# Swapping residues in a nanobody against a GLPGLI family protein

The target is a bacterial GLPGLI family protein, possibly just one domain of it, and the binder is a 117-residue nanobody.

Target sequence: MSRKKTFDDGSYVEWVDRETLKYTSGDFSVLVWVDFEPGLFSGGRIIKASSIKNWDAKPAGSPATIDEDIKQDIINKIQQYYKSFKKKYRVEKSSD

Starting nanobody: QVQLVESGGGLVQPGGSLRLSCAASRSLSEDDFVGWYRQAPGKERESVASHAPDLPDTYADSVKGRFTISRDNAKNTVYLQMNSLKPEDTAVYYCTTFDPLADIDSWGQGTQVTVSS

Structure prediction before any mutation:
Amino acid sequence: MSRKKTFDDGSYVEWVDRETLKYTSGDFSVLVWVDFEPGLFSGGRIIKASSIKNWDAKPAGSPATIDEDIKQDIINKIQQYYKSFKKKYRVEKSSD
Amino acid sequence: QVQLVESGGGLVQPGGSLRLSCAASRSLSEDDFVGWYRQAPGKERESVASHAPDLPDTYADSVKGRFTISRDNAKNTVYLQMNSLKPEDTAVYYCTTFDPLADIDSWGQGTQVTVSS
């Protein structure tokens, strides 16, 4: 398996610590908090959608705020990647 | 998954020290992330110390300057040195490893640390 988990559009994630994936698309990147399921010591993880708000790296002059459509696309790509390996990554919604 | 066995917990007075050890059932890769979590009764599990390759070790704010994570690859063991212990450090401490290539977490059974006068 590769350290980089690459998606069909050439964007990718890689773990930068045990609860953080770094999503990269071209010159844009954002740190995504991926927590452990509460009360469980094996199995699932939770994508903390509230962590996907602003690009941590971006081209000069680009807007810092991550659009909701892009945020959902990042989440979907992570979930689908791990689902293909039978791994359940839930989402904690940023709003009710 | 790797089997992890913690040891070194126990009862200690405030201000005391303990060293937790975590023996892994097989060689850990240099790419593996290792760490210590703890869980006190009625509280959520929290990260205490983390070691990732090529990055500075990280610690919970409540333990910075008192706790030190280390690993001995030759002995296949992860350590947590705990100094200046406080009653709020009372918890079950879990050793954990993460294989970032296979996306596999491994957890130990935990060792109890009790800080009480």
């Amino acid at each position: 398996m590769s350290r980089k988990k690459t998606f069909d559009d050439g964007s990718y994630v890689e773990w930068v610590d045990r609860e953080t994936l770094k999503y990269t698309s071209g010159d844009f990147s954002v740190l995504v908090w991926v927590d452990f399921e509460p009360g469980l010591f094996s199995g699932g993880r939770i994508i903390k959608a509230s962590s996907i708000k602003n690009w941590d790296a971006k081209p000069a002059g680009s807007p810092a705020t991550i659009d909701e459509d892009i945020k959902q696309d990042i989440i979907n790509k992570i979930q689908q990647y791990y689902k293909s390996f039978k791994k359940k990554y839930r989402v904690e919604k940023s709003s009710d | 998954q790797v089997q992890l066995v913690e040891s070194g917990g126990g009862l200690v007075q405030p201000g005391g020290s303990l060293r937790l050890s975590c023996a892994a059932s097989r060689s850990l890769s240099e790419d593996d992330f290792v760490g210590w979590y703890r869980q006190a009764p009625g509280k959520e599990r929290e990260s205490v110390a983390s070691h990732a390759p090529d990055l500075p070790d990280t610690y919970a704010d409540s333990v910075k300057g008192r706790f030190t994570i280390s690993r001995d690859n030759a002995k296949n063991t992860v350590y947590l040195q705990m100094n200046s212990l406080k009653p709020e450090d009372t918890a079950v401490y879990y050793c954990t490893t993460f294989d970032p290539l296979a996306d596999i977490d491994s957890w130990g059974q935990g060792t109890q640390v009790t800080v009480s006068s």

The site spans strands (including Trp15, Phe36 and Arg45), helical positions (Tyr82, Lys88) and loops (Arg3, Arg18, Phe41, Phe85). Numbering is sequential along each chain and follows no antibody scheme. All structures and binding effects here are computed, not measured, and may be mistaken. Each step is compared with the baseline, the best design so far.

## 1. I104V

The binder bearing I104V is predicted to hold the target about as well as the baseline. Ile104, in the CDR3 loop, only grazes target Lys87, and the smaller valine has no lasting contact, so there seems little to lose. The baseline stays.

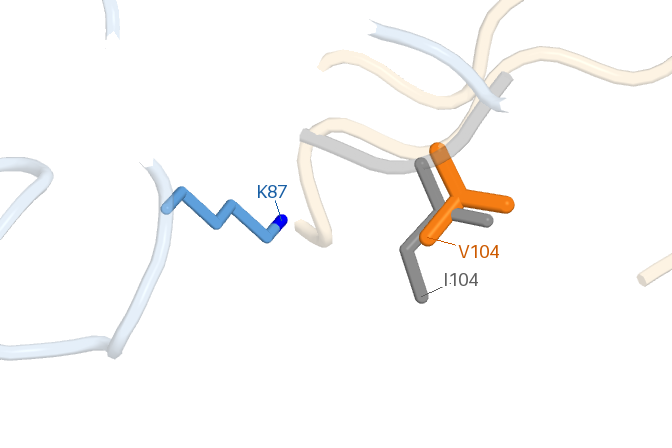
I104V near target Lys87, with the old side chain gray, the new one orange and the target residue blue. Here and below, any dashes link polar atoms that lie close in one sampled model; the text follows the consensus of the predictions, so the two can differ.

## 2. L101F and D105N

Together, L101F and D105N appear inconsequential for predicted binding and are not kept. In CDR3, Phe101 still touches target Met1 but trades Arg3 and Lys5 for Ser2. Neutral Asn105 stays against target Phe36 while losing the aspartate's salt bridges to Arg18 and Arg45. New hydrogen bonds from the nanobody framework to Arg18 may compensate.

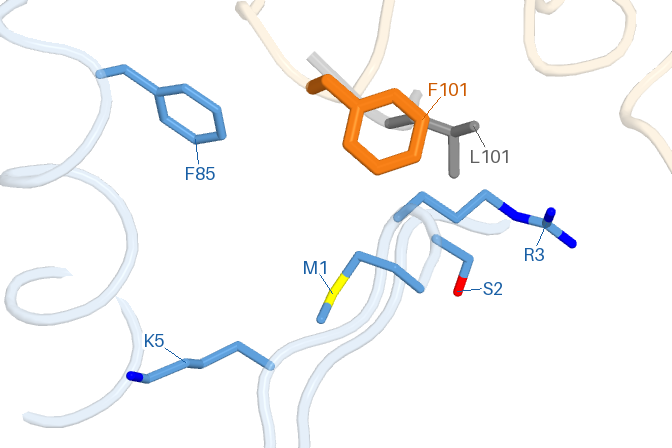
L101F with target Met1, Ser2, Arg3 and Lys5.

## 3. F33L and D103E

The F33L, D103E variant is computed to bind less tightly than the baseline and is dropped. Phe33, in CDR1, lies along target Trp15 through Arg18. Asp103, in CDR3, pairs with target Lys5 and hydrogen-bonds to Trp15 and Tyr82. The variant cannot be placed reliably; either the lost ring or the longer acid could be responsible.

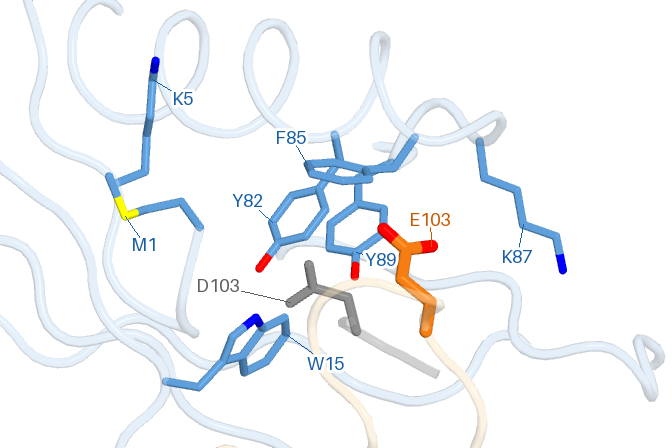
D103E with target Lys5, Trp15, Tyr82 and Lys87.

## 4. G35Y and D103K

With G35Y and D103K, modelled binding would probably be about unchanged. In CDR1, Tyr35 rests against target Arg18, which glycine hardly reaches. Lys103 abandons the aspartate's partners for a salt bridge with target Glu19. The nanobody sits differently, so this says little about lysine in the original setting. Neither swap is kept.

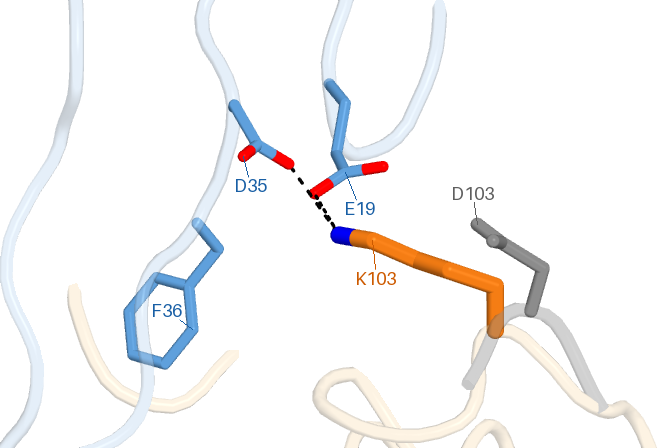
D103K with target Glu19, Asp35 and Phe36, the old binder laid onto the new pose.

## 5. P100D

The P100D mutant is expected to bind far less avidly than the baseline and is discarded. Pro100, in CDR3, leans on target Trp15, and its backbone hydrogen-bonds to Lys5. No dependable arrangement emerges for the mutant. Aspartate plausibly removes both a nonpolar contact and proline's restraint on the loop.

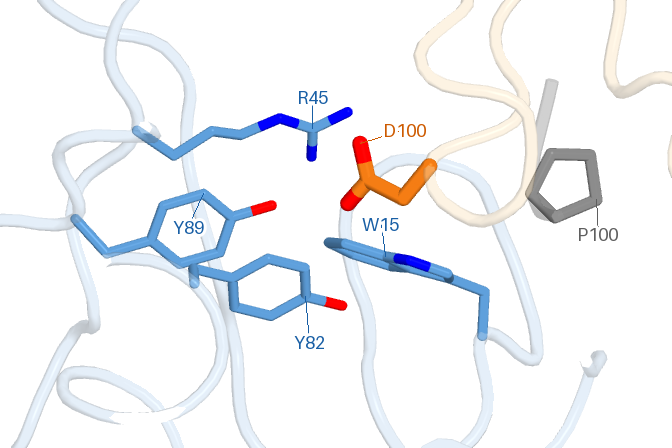
P100D laid onto the earlier pose, with target Trp15, Arg45, Tyr82 and Tyr89.

## 6. L101M and D105K

The binder bearing L101M and D105K is predicted to stick worse than the baseline, which stands. Leu101 touches target Met1 and Arg3, while Asp105 pairs with Arg18 and Arg45. The new contacts are uncertain. Repulsion between lysine and those arginines is a reasonable suspect, but methionine's share is unknown.

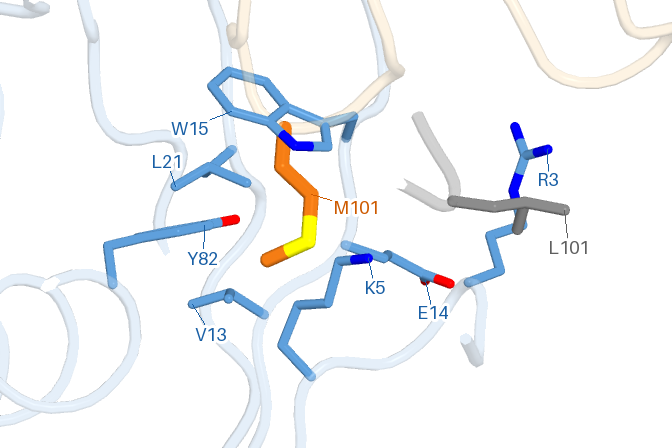
L101M laid onto the earlier pose, with target Arg3, Lys5 and Trp15.

## 7. F98N

F98N appears strongly detrimental to predicted binding and is rejected. The ring of Phe98, in CDR3, lies against target Trp15 and Arg18. The mutant has no trustworthy placement, but a small polar amide probably cannot replace the broad face that tryptophan and arginine favor.

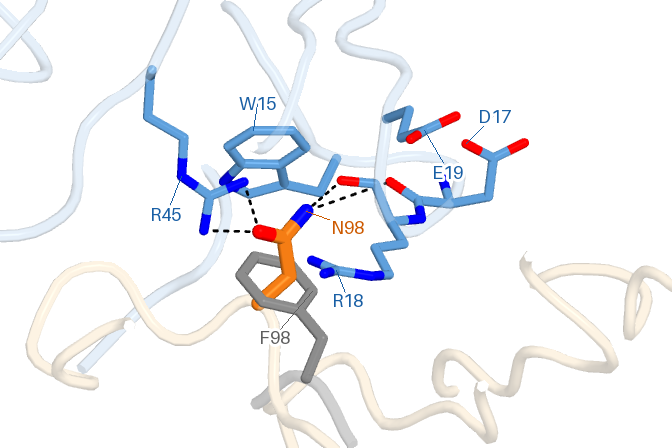
F98N with target Trp15, Arg18 and Arg45.

## 8. S50G and D105T

The S50G, D105T variant is computed to bind about as tightly as the baseline and is not adopted. Position 50, in CDR2, only brushes the target before and after. Thr105 retains target Phe36 but loses the salt bridges, while framework Ser47 and Ala49 gain hydrogen bonds to target Arg18. As in step 2, a neutral residue at 105 seems tolerable.

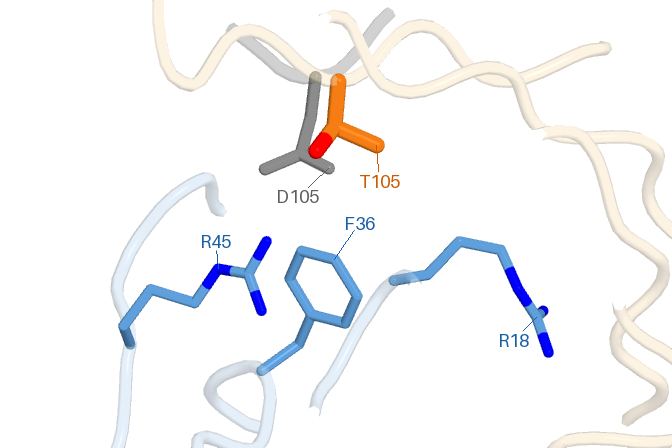
D105T with target Arg18, Phe36 and Arg45.

## 9. D31F and D103S

With D31F and D103S, modelled binding would probably be compromised, so the baseline stays. Asp31, in CDR1, lightly touches target Arg3, and Asp103 has a polar network that includes target Lys5. Serine cannot form that salt bridge, and phenylalanine adds bulk at 31. Without a reliable structure or separate swaps, the cause remains open.

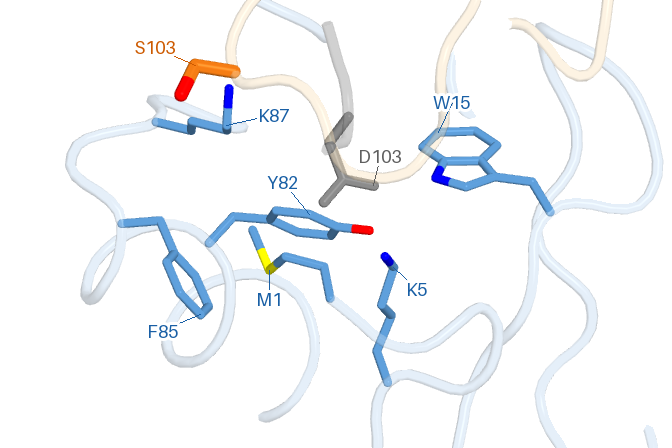
D103S laid onto the earlier pose, with target Lys5, Trp15 and Tyr82.

## 10. P100L

The P100L mutant is expected to bind less avidly than the baseline and is set aside. Leucine could in principle preserve a nonpolar contact with target Trp15, yet no convincing complex results. Since both an acid and a hydrophobic residue fall short, proline's shape or rigidity probably matters.

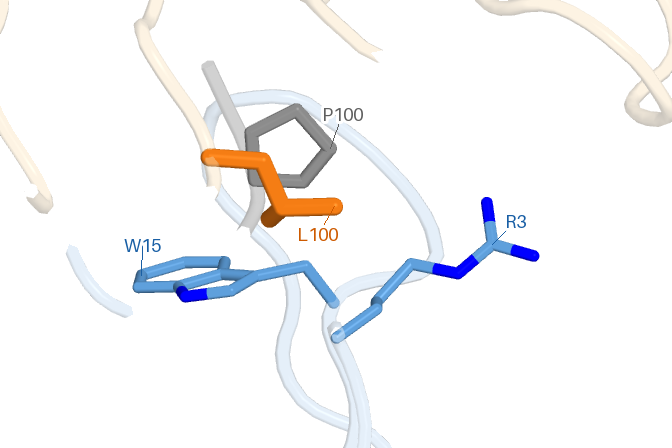
P100L with target Arg3 and Trp15.

## 11. T96S

The binder bearing T96S is predicted to stick about as well as the baseline. Thr96, at the base of CDR3, touches and hydrogen-bonds to target Arg18, whereas serine scarcely reaches it. That neutral contact apparently contributes little. Threonine stays in the baseline.

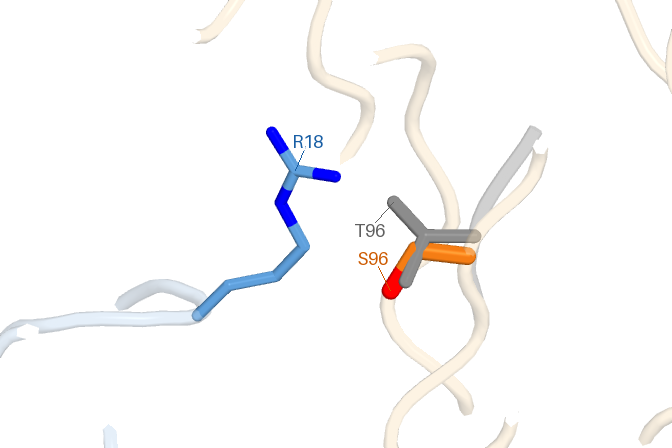
T96S with target Arg18.

## 12. P53E

P53E appears beneficial to predicted binding and enters the baseline. Pro53, in CDR2, has no persistent contact, while Glu53 hydrogen-bonds through its backbone to target Arg3. CDR1 gains contacts with target Ser2 and Arg3, as Pro100 and Leu101 lose their backbone bonds to target Lys5. Because Glu53 bonds through its backbone, the gain may owe as much to removing proline as to adding charge.

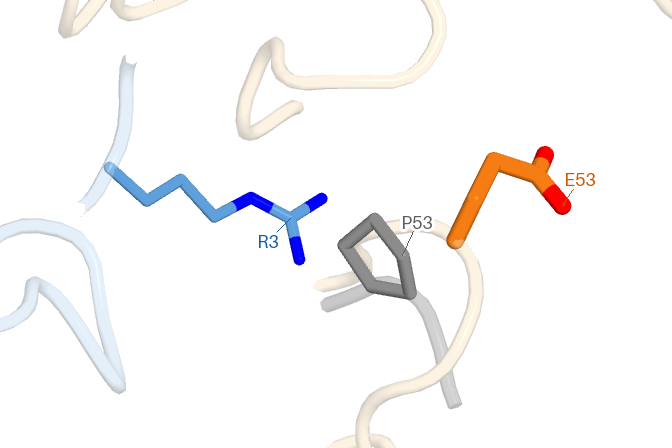
P53E with target Arg3.

## 13. D105R

The D105R variant is computed to bind far less tightly than the baseline and is dropped. It puts a long, positive side chain where aspartate pairs with target Arg18 and Arg45. Its placement is unresolved, but repulsion fits the series: designs with neutral residues at 105 hold level, while those with positive ones fall behind.

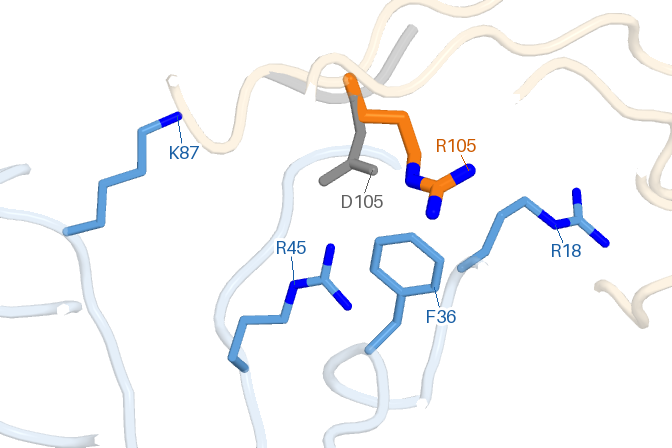
D105R with target Arg18, Phe36, Arg45 and Lys87.

## 14. D103F

With D103F, modelled binding would probably improve, and the swap joins the baseline. Going into this step, Asp103 sits against target Tyr82 and Phe85, pairs with Lys87 and hydrogen-bonds to Tyr89. Phenylalanine gives up the polar bonds and nestles among Tyr81, Tyr82, Phe85 and Lys87. Elsewhere, the framework gains hydrogen bonds to target Arg18 as Thr96 loses its own.

This aromatic patch seems to suit a ring better than a charge, which is costly to take out of water. The glutamate, lysine and serine tried earlier offer no such ring, though each comes with a second swap.

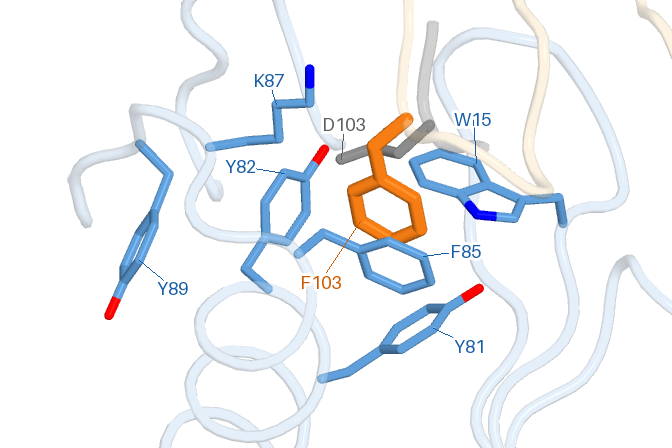
D103F with target Tyr81, Tyr82, Phe85 and Lys87.

## 15. F98N

On the updated baseline, the F98N mutant is expected to bind far less avidly and is again rejected. This time the contacts can be read: Asn98 still touches target Arg18 but loses Trp15. Although other contacts shift around Arg18 and Glu19, the missing contact between rings is the likeliest cost.

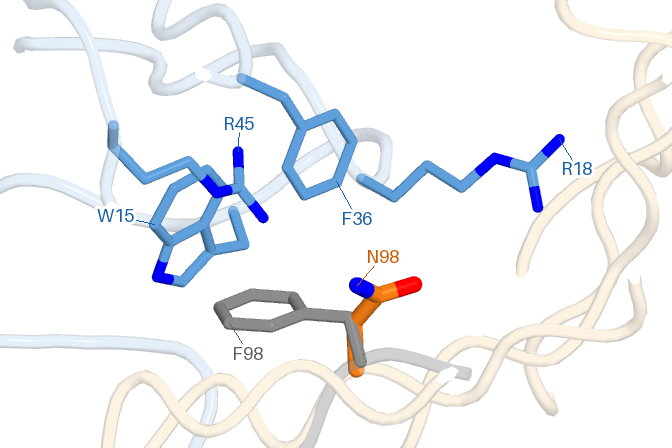
F98N with target Trp15, Arg18, Phe36 and Arg45.

## 16. A52G and I104E

The binder bearing A52G and I104E is predicted to stick better than the baseline, and both swaps carry forward. Position 52, in CDR2, only skims target Arg3 either way. Glu104 turns isoleucine's glancing contact with target Lys87 into a salt bridge, which valine cannot do in step 1. That is a plausible explanation, but glycine's flexibility may also contribute.

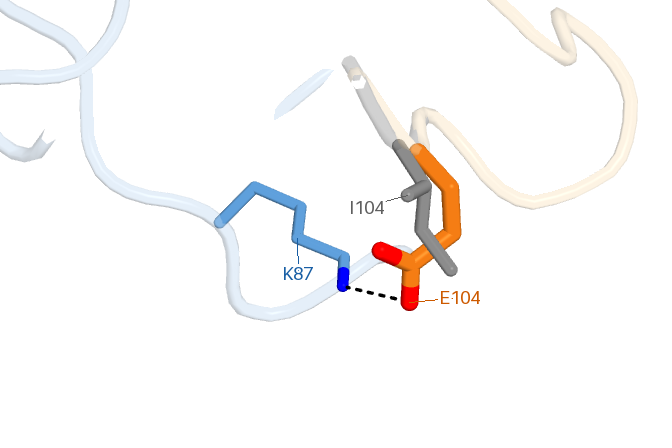
I104E with target Lys87.

## 17. D54G and T96E

Together, D54G and T96E appear beneficial to predicted binding, and both are kept. Position 54, in CDR2, has no stable target contact before or after. Glu96 replaces threonine's hydrogen bond with salt bridges to target Arg18 and Arg45. Meanwhile, Phe103 leaves target Tyr81 and Lys87, and Glu104 loses its bridge to Lys87. Pairing with the arginines probably outweighs these losses, though neither swap is tested alone.

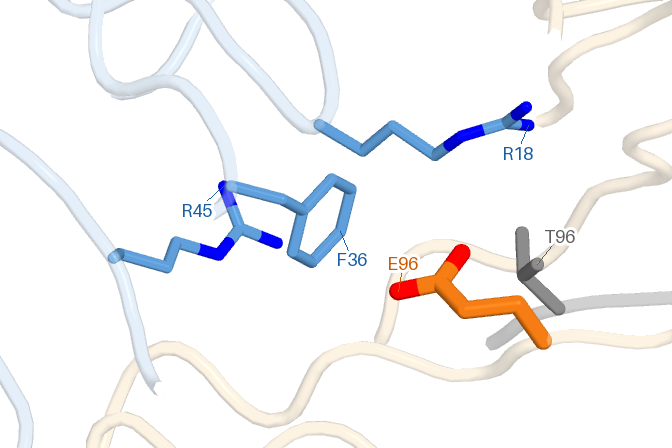
T96E with target Arg18, Phe36 and Arg45.

## What this target wants from a binder

The best design is that of step 17, carrying A52G, P53E, D54G, T96E, D103F and I104E. It is predicted to bind far better than the start, with a confidently modelled interface.

Final nanobody: QVQLVESGGGLVQPGGSLRLSCAASRSLSEDDFVGWYRQAPGKERESVASHGEGLPDTYADSVKGRFTISRDNAKNTVYLQMNSLKPEDTAVYYCETFDPLAFEDSWGQGTQVTVSS

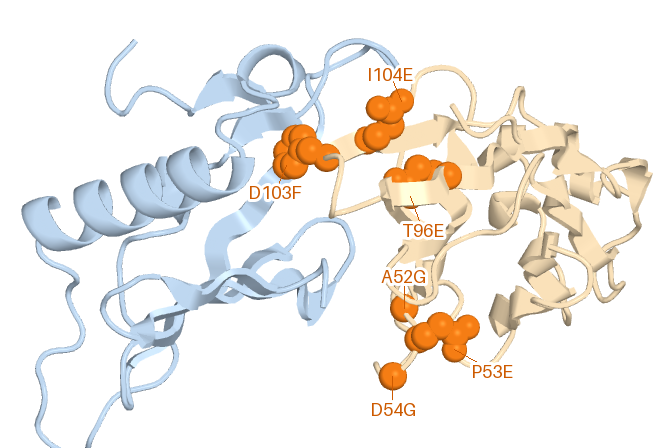
The final complex, with the target pale blue, the binder pale orange and side chains that differ from the start as orange spheres.

The predictions favor rings against the target's aromatic residues. Binder Phe98 and Pro100 meet target Trp15, and Phe103 ends up among target Trp15, Tyr82, Phe85 and Tyr89. Binder Phe33, Tyr37, Tyr94 and Trp107 extend the interface, although no step isolates their contributions.

They also favor acids facing the target's positive charges: Glu96 at target Arg18 and Arg45, and Glu104, which finally pairs with target Lys88. Binder position 105 appears to accept an acid or a small neutral polar residue. In CDR2, glutamate is preferred to proline at 53, near target Arg3.

The changes to avoid, by these predictions, are a positive charge at 105, loss of the aromatic ring at 98 and replacement of proline at 100.